# Editing a minibinder against a putative zinc-finger domain-containing protein

Our target is a putative zinc-finger domain-containing protein from Acidobacteriota, possibly just one domain of it.

Target sequence: MLTCKEFLQELNEYLDETIDAGLRKQLETHITECPNCWVIFDTSKKTIQVYKGMEPQSVPKDVEERLMLALQKKMAAKCGKVKT

Starting binder sequence: SNIIILFLLVLERALDFLDENFGDDSPEDKADFFEDVVNDADRILSELRSPSMIRGRRTVRDFGMAAVRFLRSGVSARDAARLVRRIRRRLLNQ

Predicted starting complex, target first:
């Protein structure tokens, strides 16, 4: 009986197909009983699959810089909200 | 950098920030902040219109929204960050 925390810890082994049969069955049972766990499992698997199928394409530097600046601004705003 | 790697890095940094500074916030407050991060990154990256960029962006956006649901349910930002970091490191090592 896995918790959601234990599920997250073992998810990478499941996706690599290297887990033992007993743990695999526990994970598969857990994802049928936990909708949130199923969704994160499914989207994790798709992320890995899509990445493997991608040709190398770089995000342009200006887009990357704007993305990181936007993140910094949101973090700063949350700290400012706490301070006020 | 690859769009999937970059988007995952954004998510990882946001979750580490929540864990380090706002671990005691309500699950709803943490989830709302993280959802804003996911949506903002999705919006910025939507400027990239090639089919592979769109597929990669949508895939990580969907993963991020699943992580929002985990935070809202009470899963810690630390545990969510560990998952994101583990996936990103795995992709970088392939």
């Amino acid at each position: 009986m896995l918790t959601c925390k234990e599920f997250l810890q073992e998810l990478n082994e499941y996706l690599d197909e290297t887990i033992d049969a007993g743990l695999r069955k526990q994970l598969e049972t857990h994802i049928t009983e936990c909708p949130n766990c199923w969704v994160i499992f499914d989207t994790s698997k798709k992320t890995i699959q899509v990445y493997k199928g991608m040709e190398p394409q770089s995000v342009p530097k200006d887009v990357e810089e704007r993305l990181m600046l936007a993140l910094q601004k949101k973090m700063a705003a949350k700290c400012g909200k706490v301070k006020t | 950098s690859n769009i999937i790697i970059l988007f995952l890095l954004v998510l990882e940094r946001a979750l580490d920030f929540l864990d380090e500074n706002f671990g005691d916030d309500s699950p709803e407050d943490k989830a709302d902040f993280f959802e804003d991060v996911v949506n903002d990154a999705d919006r910025i990256l939507s400027e990239l219109r090639s089919p592979s960029m769109i597929r990669g962006r949508r895939t990580v956006r969907d993963f991020g929204m699943a992580a929002v649901r985990f935070l809202r349910s009470g899963v810690s930002a630390r545990d969510a960050a560990r998952l994101v970091r583990r996936i990103r490191r795995r992709l970088l090592n392939q």

Every structure and outcome you will meet here is a structural model's prediction, plausible but unverified by experiment.

## 1. Position 8

We began with tyrosine in place of Leu8, in the binder's first helix. The modelled interface stayed about the same. Leucine had only grazed the target's Thr47, whereas tyrosine packed against it and formed a hydrogen bond. Elsewhere, though, contacts came and went, and the binder's Ser52 lost its hydrogen bond to the target's Gln57. The edit was not kept.

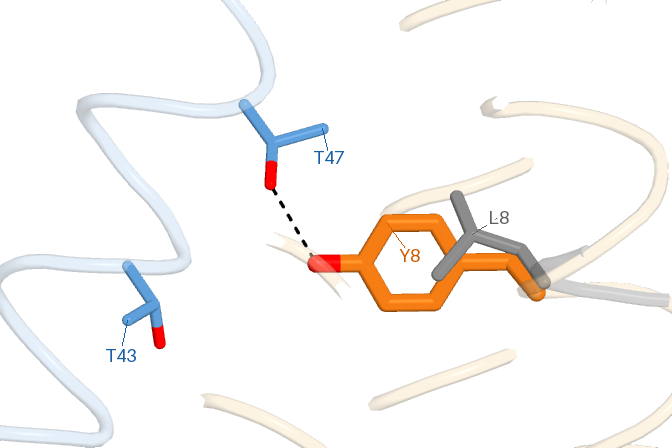
Tyrosine in place of Leu8 near Thr43 and Thr47, with the old side chain gray, the new one orange and target residues blue. In every panel, a dashed line is a polar contact in that particular model; only those that persist from model to model count as bonds in the text.

## 2. Position 83

Isoleucine in place of Leu83, in the binder's fourth helix, made no real difference. The side chain still touched the target's Leu11 but traded Ile40 for Leu8, apparently an even exchange of hydrophobic partners. Leucine stayed.

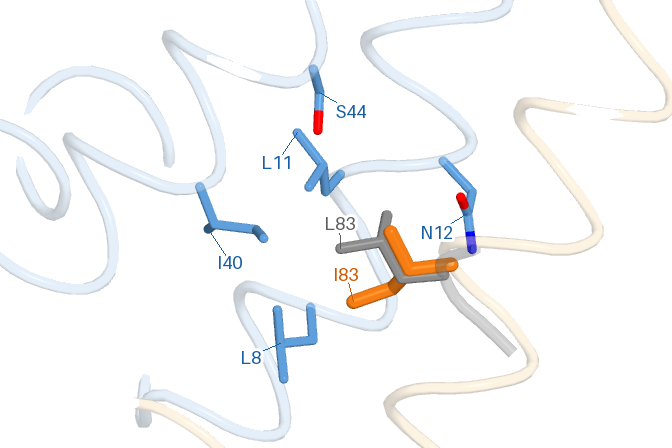
Isoleucine in place of Leu83, with target residues including Leu8, Leu11 and Ile40.

## 3. Positions 6 and 67

Next came threonine in place of Leu6, in the first helix, with glycine in place of Ala67, in the third. The modelled interface held level. The shorter threonine largely withdrew from the target's Val59, Glu64 and Leu67, while glycine, like alanine, only brushed its Ile40. New polar contacts elsewhere may have offset the lost packing. Neither edit was kept.

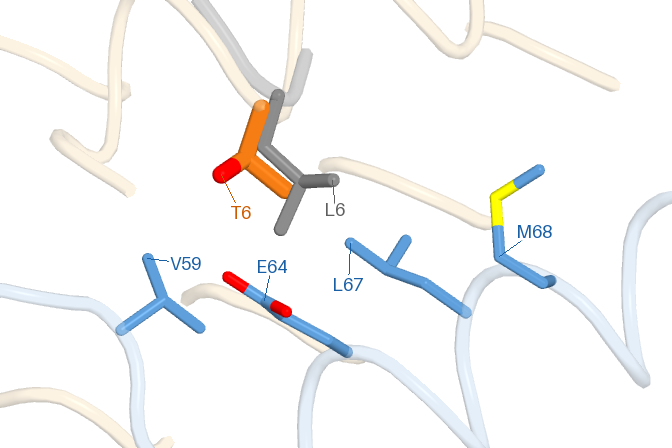
Threonine in place of Leu6, beside the target's Val59, Glu64, Leu67 and Met68.

## 4. Positions 63 and 84

With histidine in place of Phe63 and threonine in place of Val84, the modelled interface was essentially unchanged. In the binder's third helix, histidine kept a ring against the target's Ile40 and Thr43, giving up Ser44 but hydrogen-bonding to Thr43. Position 84 made no lasting target contact either way. We kept the starting design.

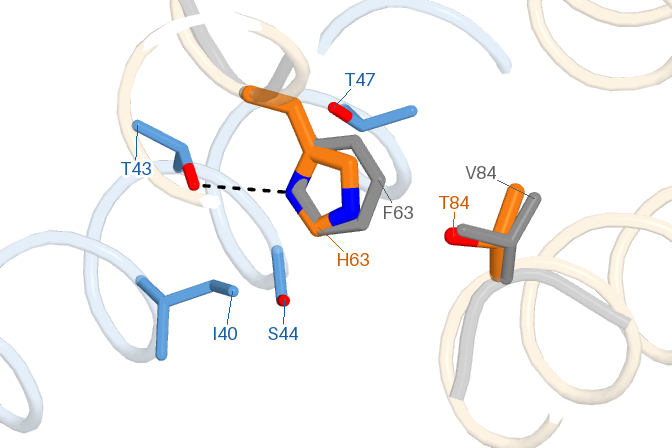
Histidine in place of Phe63 and threonine in place of Val84, with the target's Ile40, Thr43, Ser44 and Thr47.

## 5. Position 25

Asparagine in place of Asp25, in a binder loop, left the modelled interface much as it was. Removing the charge removed a salt bridge to the target's Lys78. But the binder's Asp29 then paired with that lysine, which may explain the tolerance. Aspartate remained.

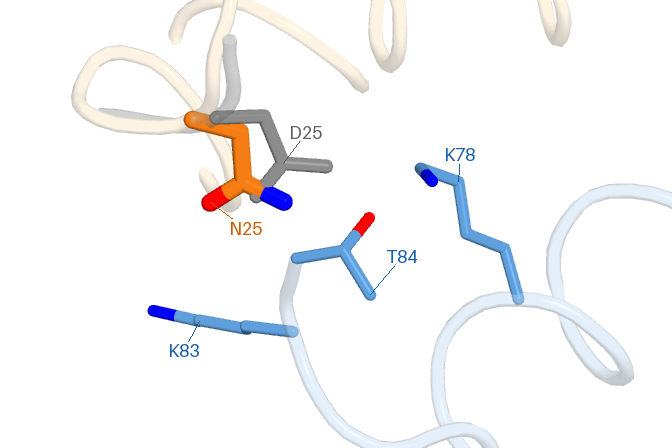
Asparagine in place of Asp25, with the target's Lys78, Lys83 and Thr84.

## 6. Position 90

What about tyrosine in place of Arg90, in the fourth helix? The modelled interface neither improved nor deteriorated. Arginine had formed a salt bridge with the target's Asp16, hydrogen-bonded to the Leu15 backbone, and packed on Leu15 and Ile48. Tyrosine kept Ile48 and hydrogen-bonded to Lys52, seemingly a comparable arrangement. The edit was set aside.

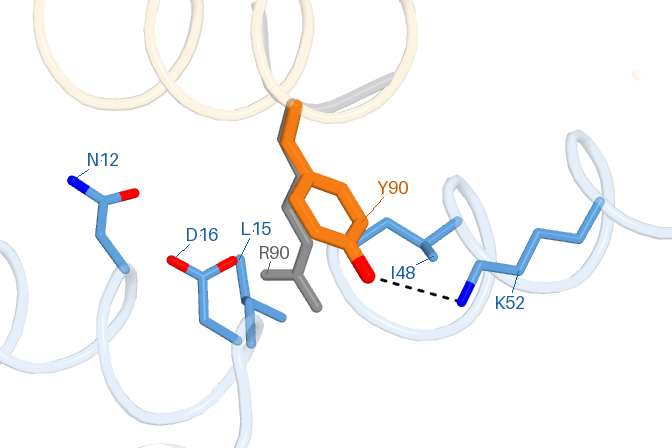
Tyrosine in place of Arg90, with target residues including Leu15, Asp16, Ile48 and Lys52.

## 7. Positions 36 and 47

In the binder's second helix we had glutamate in place of Asp36 and phenylalanine in place of Glu47. Again, the modelled interface held steady. The longer glutamate gained a salt bridge to the target's Lys74, while phenylalanine replaced a salt bridge to its Arg66 with packing. Those effects may have cancelled, and neither edit went forward.

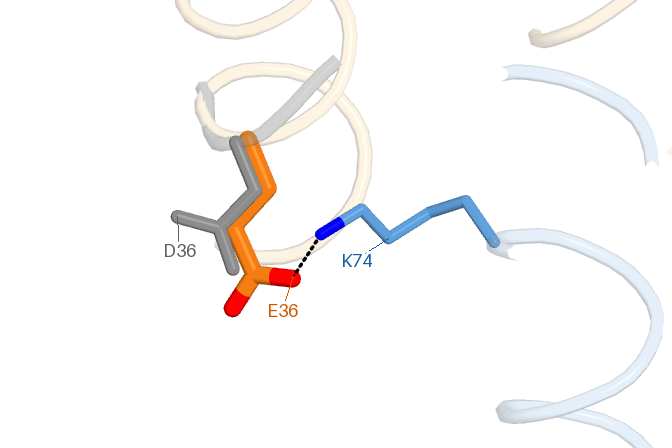
Glutamate in place of Asp36, beside the target's Lys74.

## 8. Positions 8 and 82

This design combined tyrosine in place of Leu8 with tyrosine in place of Arg82, in the fourth helix. The modelled interface improved, making this the best design so far, and both edits were carried forward.

As before, the binder's Tyr8 packed on the target's Thr47 and hydrogen-bonded to it. Position 82 merely went from grazing the target's Gln9 to grazing Asn12, while the backbone of the binder's Ala66 gained a hydrogen bond to the target's Asn36. Remember that Tyr8 alone had been neutral. That points to Tyr82 or to the combination, although Tyr82's own contacts do not explain the gain.

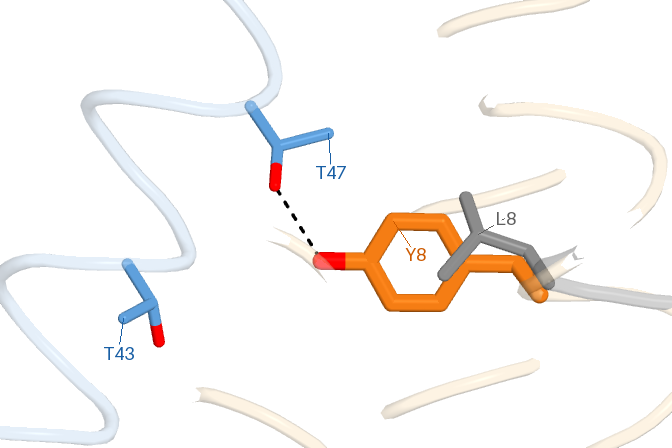
Tyrosine in place of Leu8, with the target's Thr43 and Thr47.

## 9. Positions 37 and 44

With phenylalanine in place of Val37 and methionine in place of Ile44, both in the second helix, the modelled interface deteriorated. Phenylalanine still packed on the target's Leu71, and methionine reached beyond Leu67 to Arg66 and Ala70. However, the binder's Glu47 now sat near the target's like-charged Asp62, and the binder's Arg86 lost a salt bridge to the target's Glu13. Perhaps the bulkier pair shifted the helix; we cannot blame either edit alone. Both were dropped.

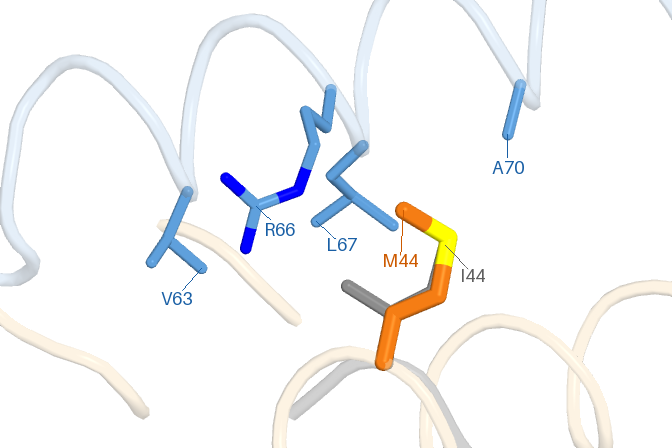
Methionine in place of Ile44, with the target's Val63, Arg66, Leu67 and Ala70.

## 10. Position 70

Methionine in place of Phe70, in the third helix, produced no appreciable change. The ring had covered the target's Cys4, Leu8, Asn36, Cys37 and Ile40. Methionine lost the cysteines but held the rest, suggesting that a flexible hydrophobic chain could do similar work. Phenylalanine stayed.

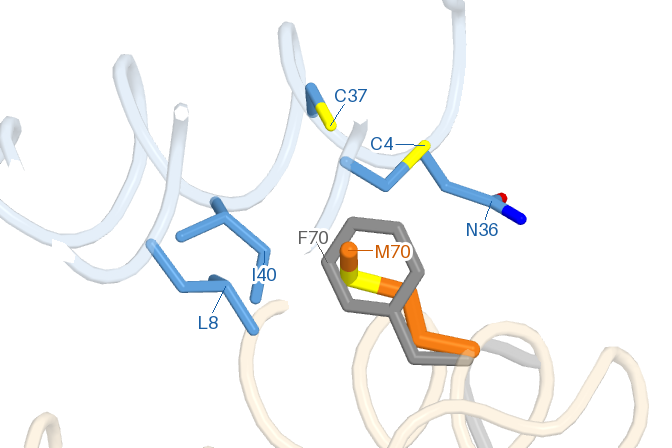
Methionine in place of Phe70, with the target's Cys4, Leu8, Asn36, Cys37 and Ile40.

## 11. Positions 45 and 48

Then came arginine in place of Leu45, in the second helix, and methionine in place of Leu48, in the following loop. Here the modelled interface deteriorated. Arginine abandoned the target's Leu67, and methionine kept Pro60 and Val63 but lost Val59. The binder's Ile4 also came away from the target's Val50 and Tyr51. Lost hydrophobic packing is the likely explanation, though the edits were not tested separately. Both leucines were retained.

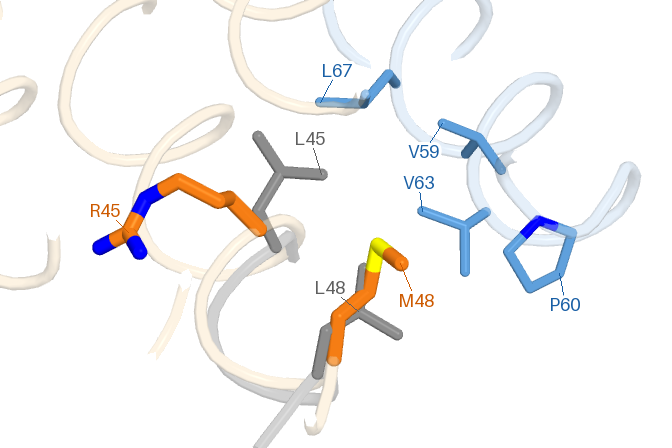
Arginine in place of Leu45 and methionine in place of Leu48, with the target's Val59, Pro60, Val63 and Leu67.

## 12. Positions 40 and 70

Glutamate in place of Asp40, in the second helix, together with histidine in place of Phe70, left the modelled interface about level. Glutamate still packed on the target's Lys74, but without the salt bridge. Histidine held the target's Cys4, Asn36 and Ile40 while losing Leu8 and Cys37. The contacts do not explain why those losses were tolerated. Neither edit was adopted.

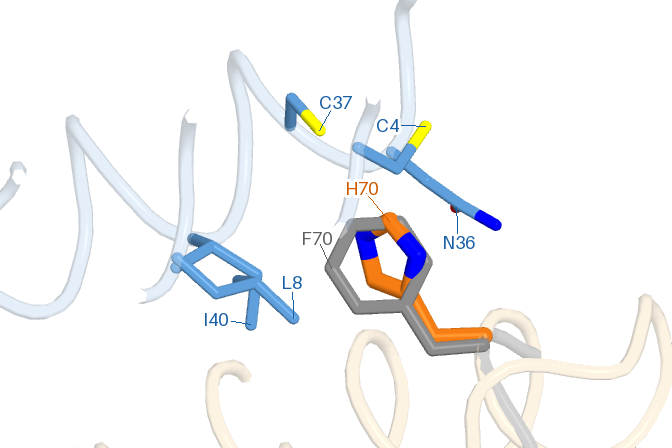
Histidine in place of Phe70, with the target's Cys4, Leu8, Asn36, Cys37 and Ile40.

## 13. Positions 83 and 87

In the fourth helix we next had asparagine in place of Leu83 and leucine in place of Ile87. The modelled interface improved, and this became the best design so far.

Position 83 left the target's Leu11 to pack on Leu8 and hydrogen-bond to Asn12. Meanwhile, where isoleucine had only skimmed the target, Leu87 settled against its Ser44 and Ile48. An amide suits an asparagine partner, and leucine, branching farther from the backbone, may have reached the surface more easily. We cannot divide the credit, and both edits went forward.

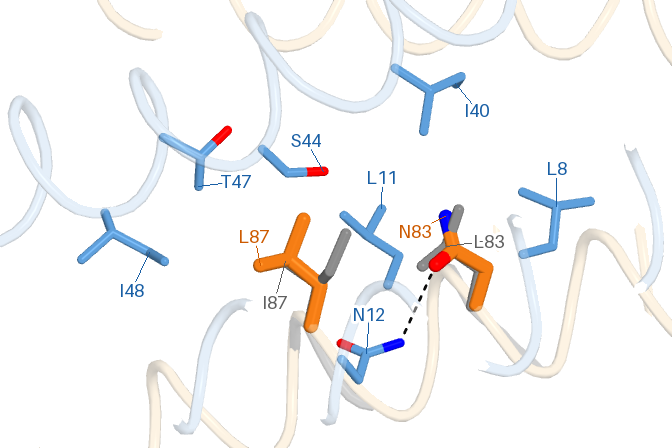
Asparagine in place of Leu83 and leucine in place of Ile87, with target residues including Leu8, Asn12, Ser44 and Ile48.

## 14. Position 8

With tryptophan in place of Tyr8, the modelled interface deteriorated sharply. Tryptophan still packed on the target's Thr47, but the hydrogen bond was gone, and the binder's third helix lost contacts with the target's Thr43, Met54 and Asn36. Leucine had also lacked that bond and had done about as well as tyrosine in the first design. So the bulky indole disturbing its neighbours seems a better explanation than the missing bond alone. Tyrosine stayed.

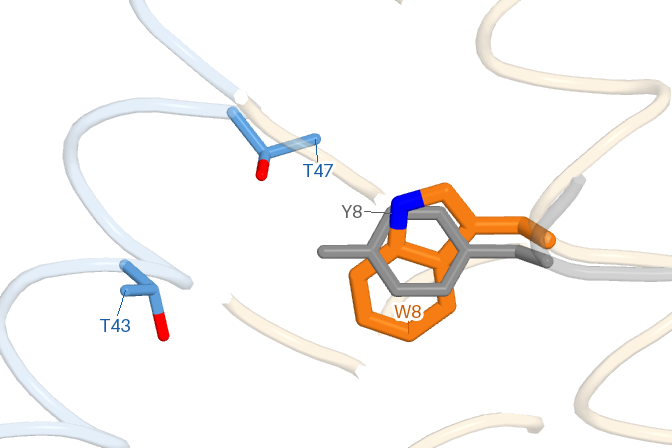
Tryptophan in place of Tyr8, with the target's Thr43 and Thr47.

## 15. Position 70

We returned to methionine in place of Phe70, now alongside the binder's Asn83 and Leu87. This time the modelled interface improved, giving a new best design so far.

Methionine again lost the target's Cys4, but kept Cys37 as well as Leu8, Asn36 and Ile40. The binder's Tyr82 also began packing on the target's Gln9. Why the different result? Plausibly the edited fourth helix had reshaped the surroundings to suit a flexible side chain. The lesson is that an edit's value can depend on its neighbours.

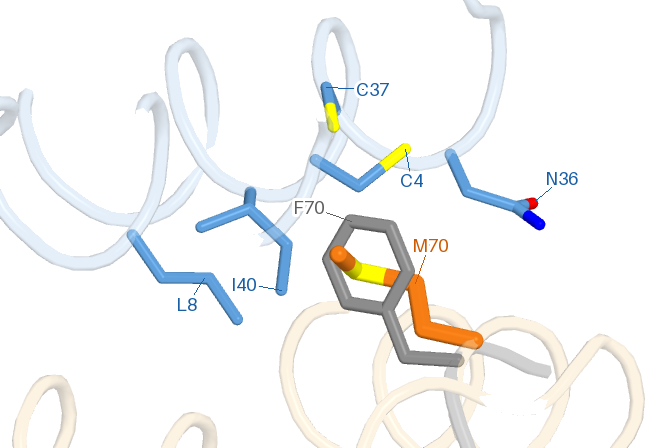
Methionine in place of Phe70, with the target's Cys4, Leu8, Asn36, Cys37 and Ile40.

## 16. Position 13

Methionine in place of Arg13, in the first helix, had no clear effect. Both side chains packed on the target's Leu71, suggesting that arginine's hydrocarbon stem, rather than its charge, supplied the contact. Arginine remained.

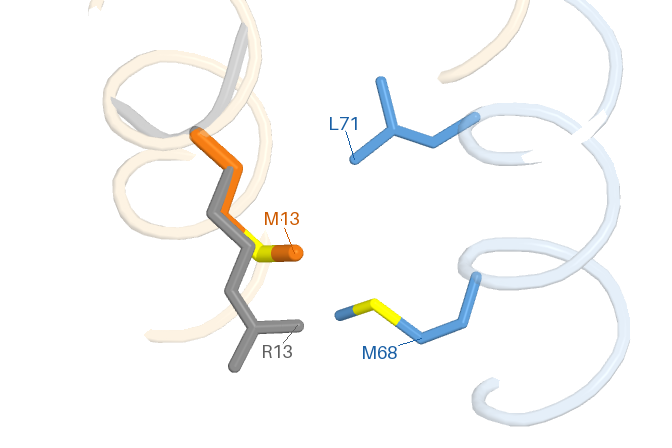
Methionine in place of Arg13, with the target's Met68 and Leu71.

## 17. Position 22

Tyrosine in place of Phe22, in a binder loop, left the modelled interface about where it stood. The ring still packed on the target's Lys78 and gained a hydrogen bond to its backbone, but lost Cys79, apparently an even trade. The edit was not kept.

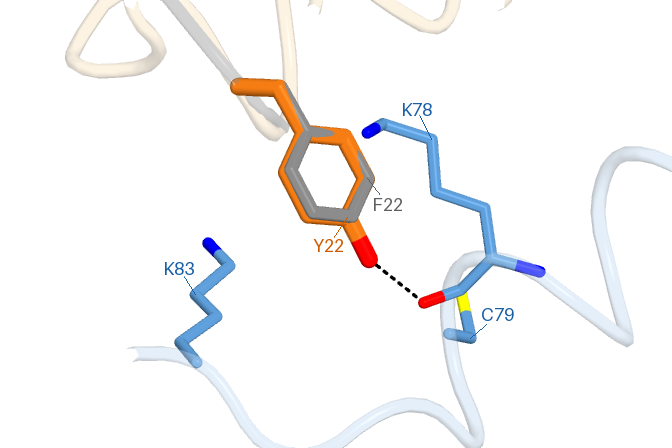
Tyrosine in place of Phe22, with the target's Lys78, Cys79 and Lys83.

## The best design and what this target wants

The best overall was design 15, carrying Tyr8, Met70, Tyr82, Asn83 and Leu87. Its modelled interface was confidently predicted and greatly improved over the start.

Final binder sequence: SNIIILFYLVLERALDFLDENFGDDSPEDKADFFEDVVNDADRILSELRSPSMIRGRRTVRDFGMAAVRMLRSGVSARDAAYNVRRLRRRLLNQ

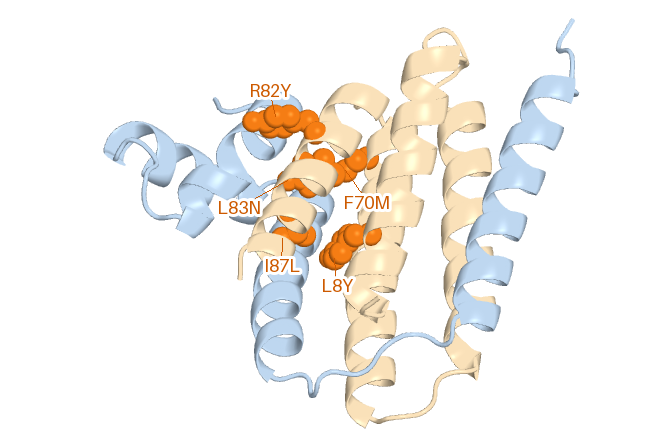
The final complex, with the target pale blue, the binder pale orange and side chains that differ from the start as orange spheres.

So what should you take away? The predictions favored hydrophobic coverage of the target's Val59, Val63, Leu67 and Leu71, supplied by binder residues including Leu6, Val10, Val37, Ile44, Leu45 and Leu48. The binder's Ile4 covered the target's Val50, Tyr51 and Met54, and its Phe17 and Phe33 lay against the target's Met75 and Lys78.

On the binder's other helices, the predictions favored methionine at 70, against the target's Leu8 and Ile40, once asparagine occupied 83 and leucine at 87 met the target's Ser44 and Ile48. Asn83's hydrogen bond did not persist in the final model, so that bond is an uncertain explanation. They also favored tyrosines at binder positions 8 and 82 together, the former bonding to the target's Thr47.

Acidic binder residues faced the target's Arg66, Lys74 and Lys78, and arginines faced its Glu13 and Asp16, but several of these salt bridges could be traded with little predicted cost.

Above all, the predictions argued against tryptophan at binder position 8. They also disfavored the bulkier pair at 37 and 44, and arginine at 45 combined with methionine at 48, where the target presents a hydrophobic surface.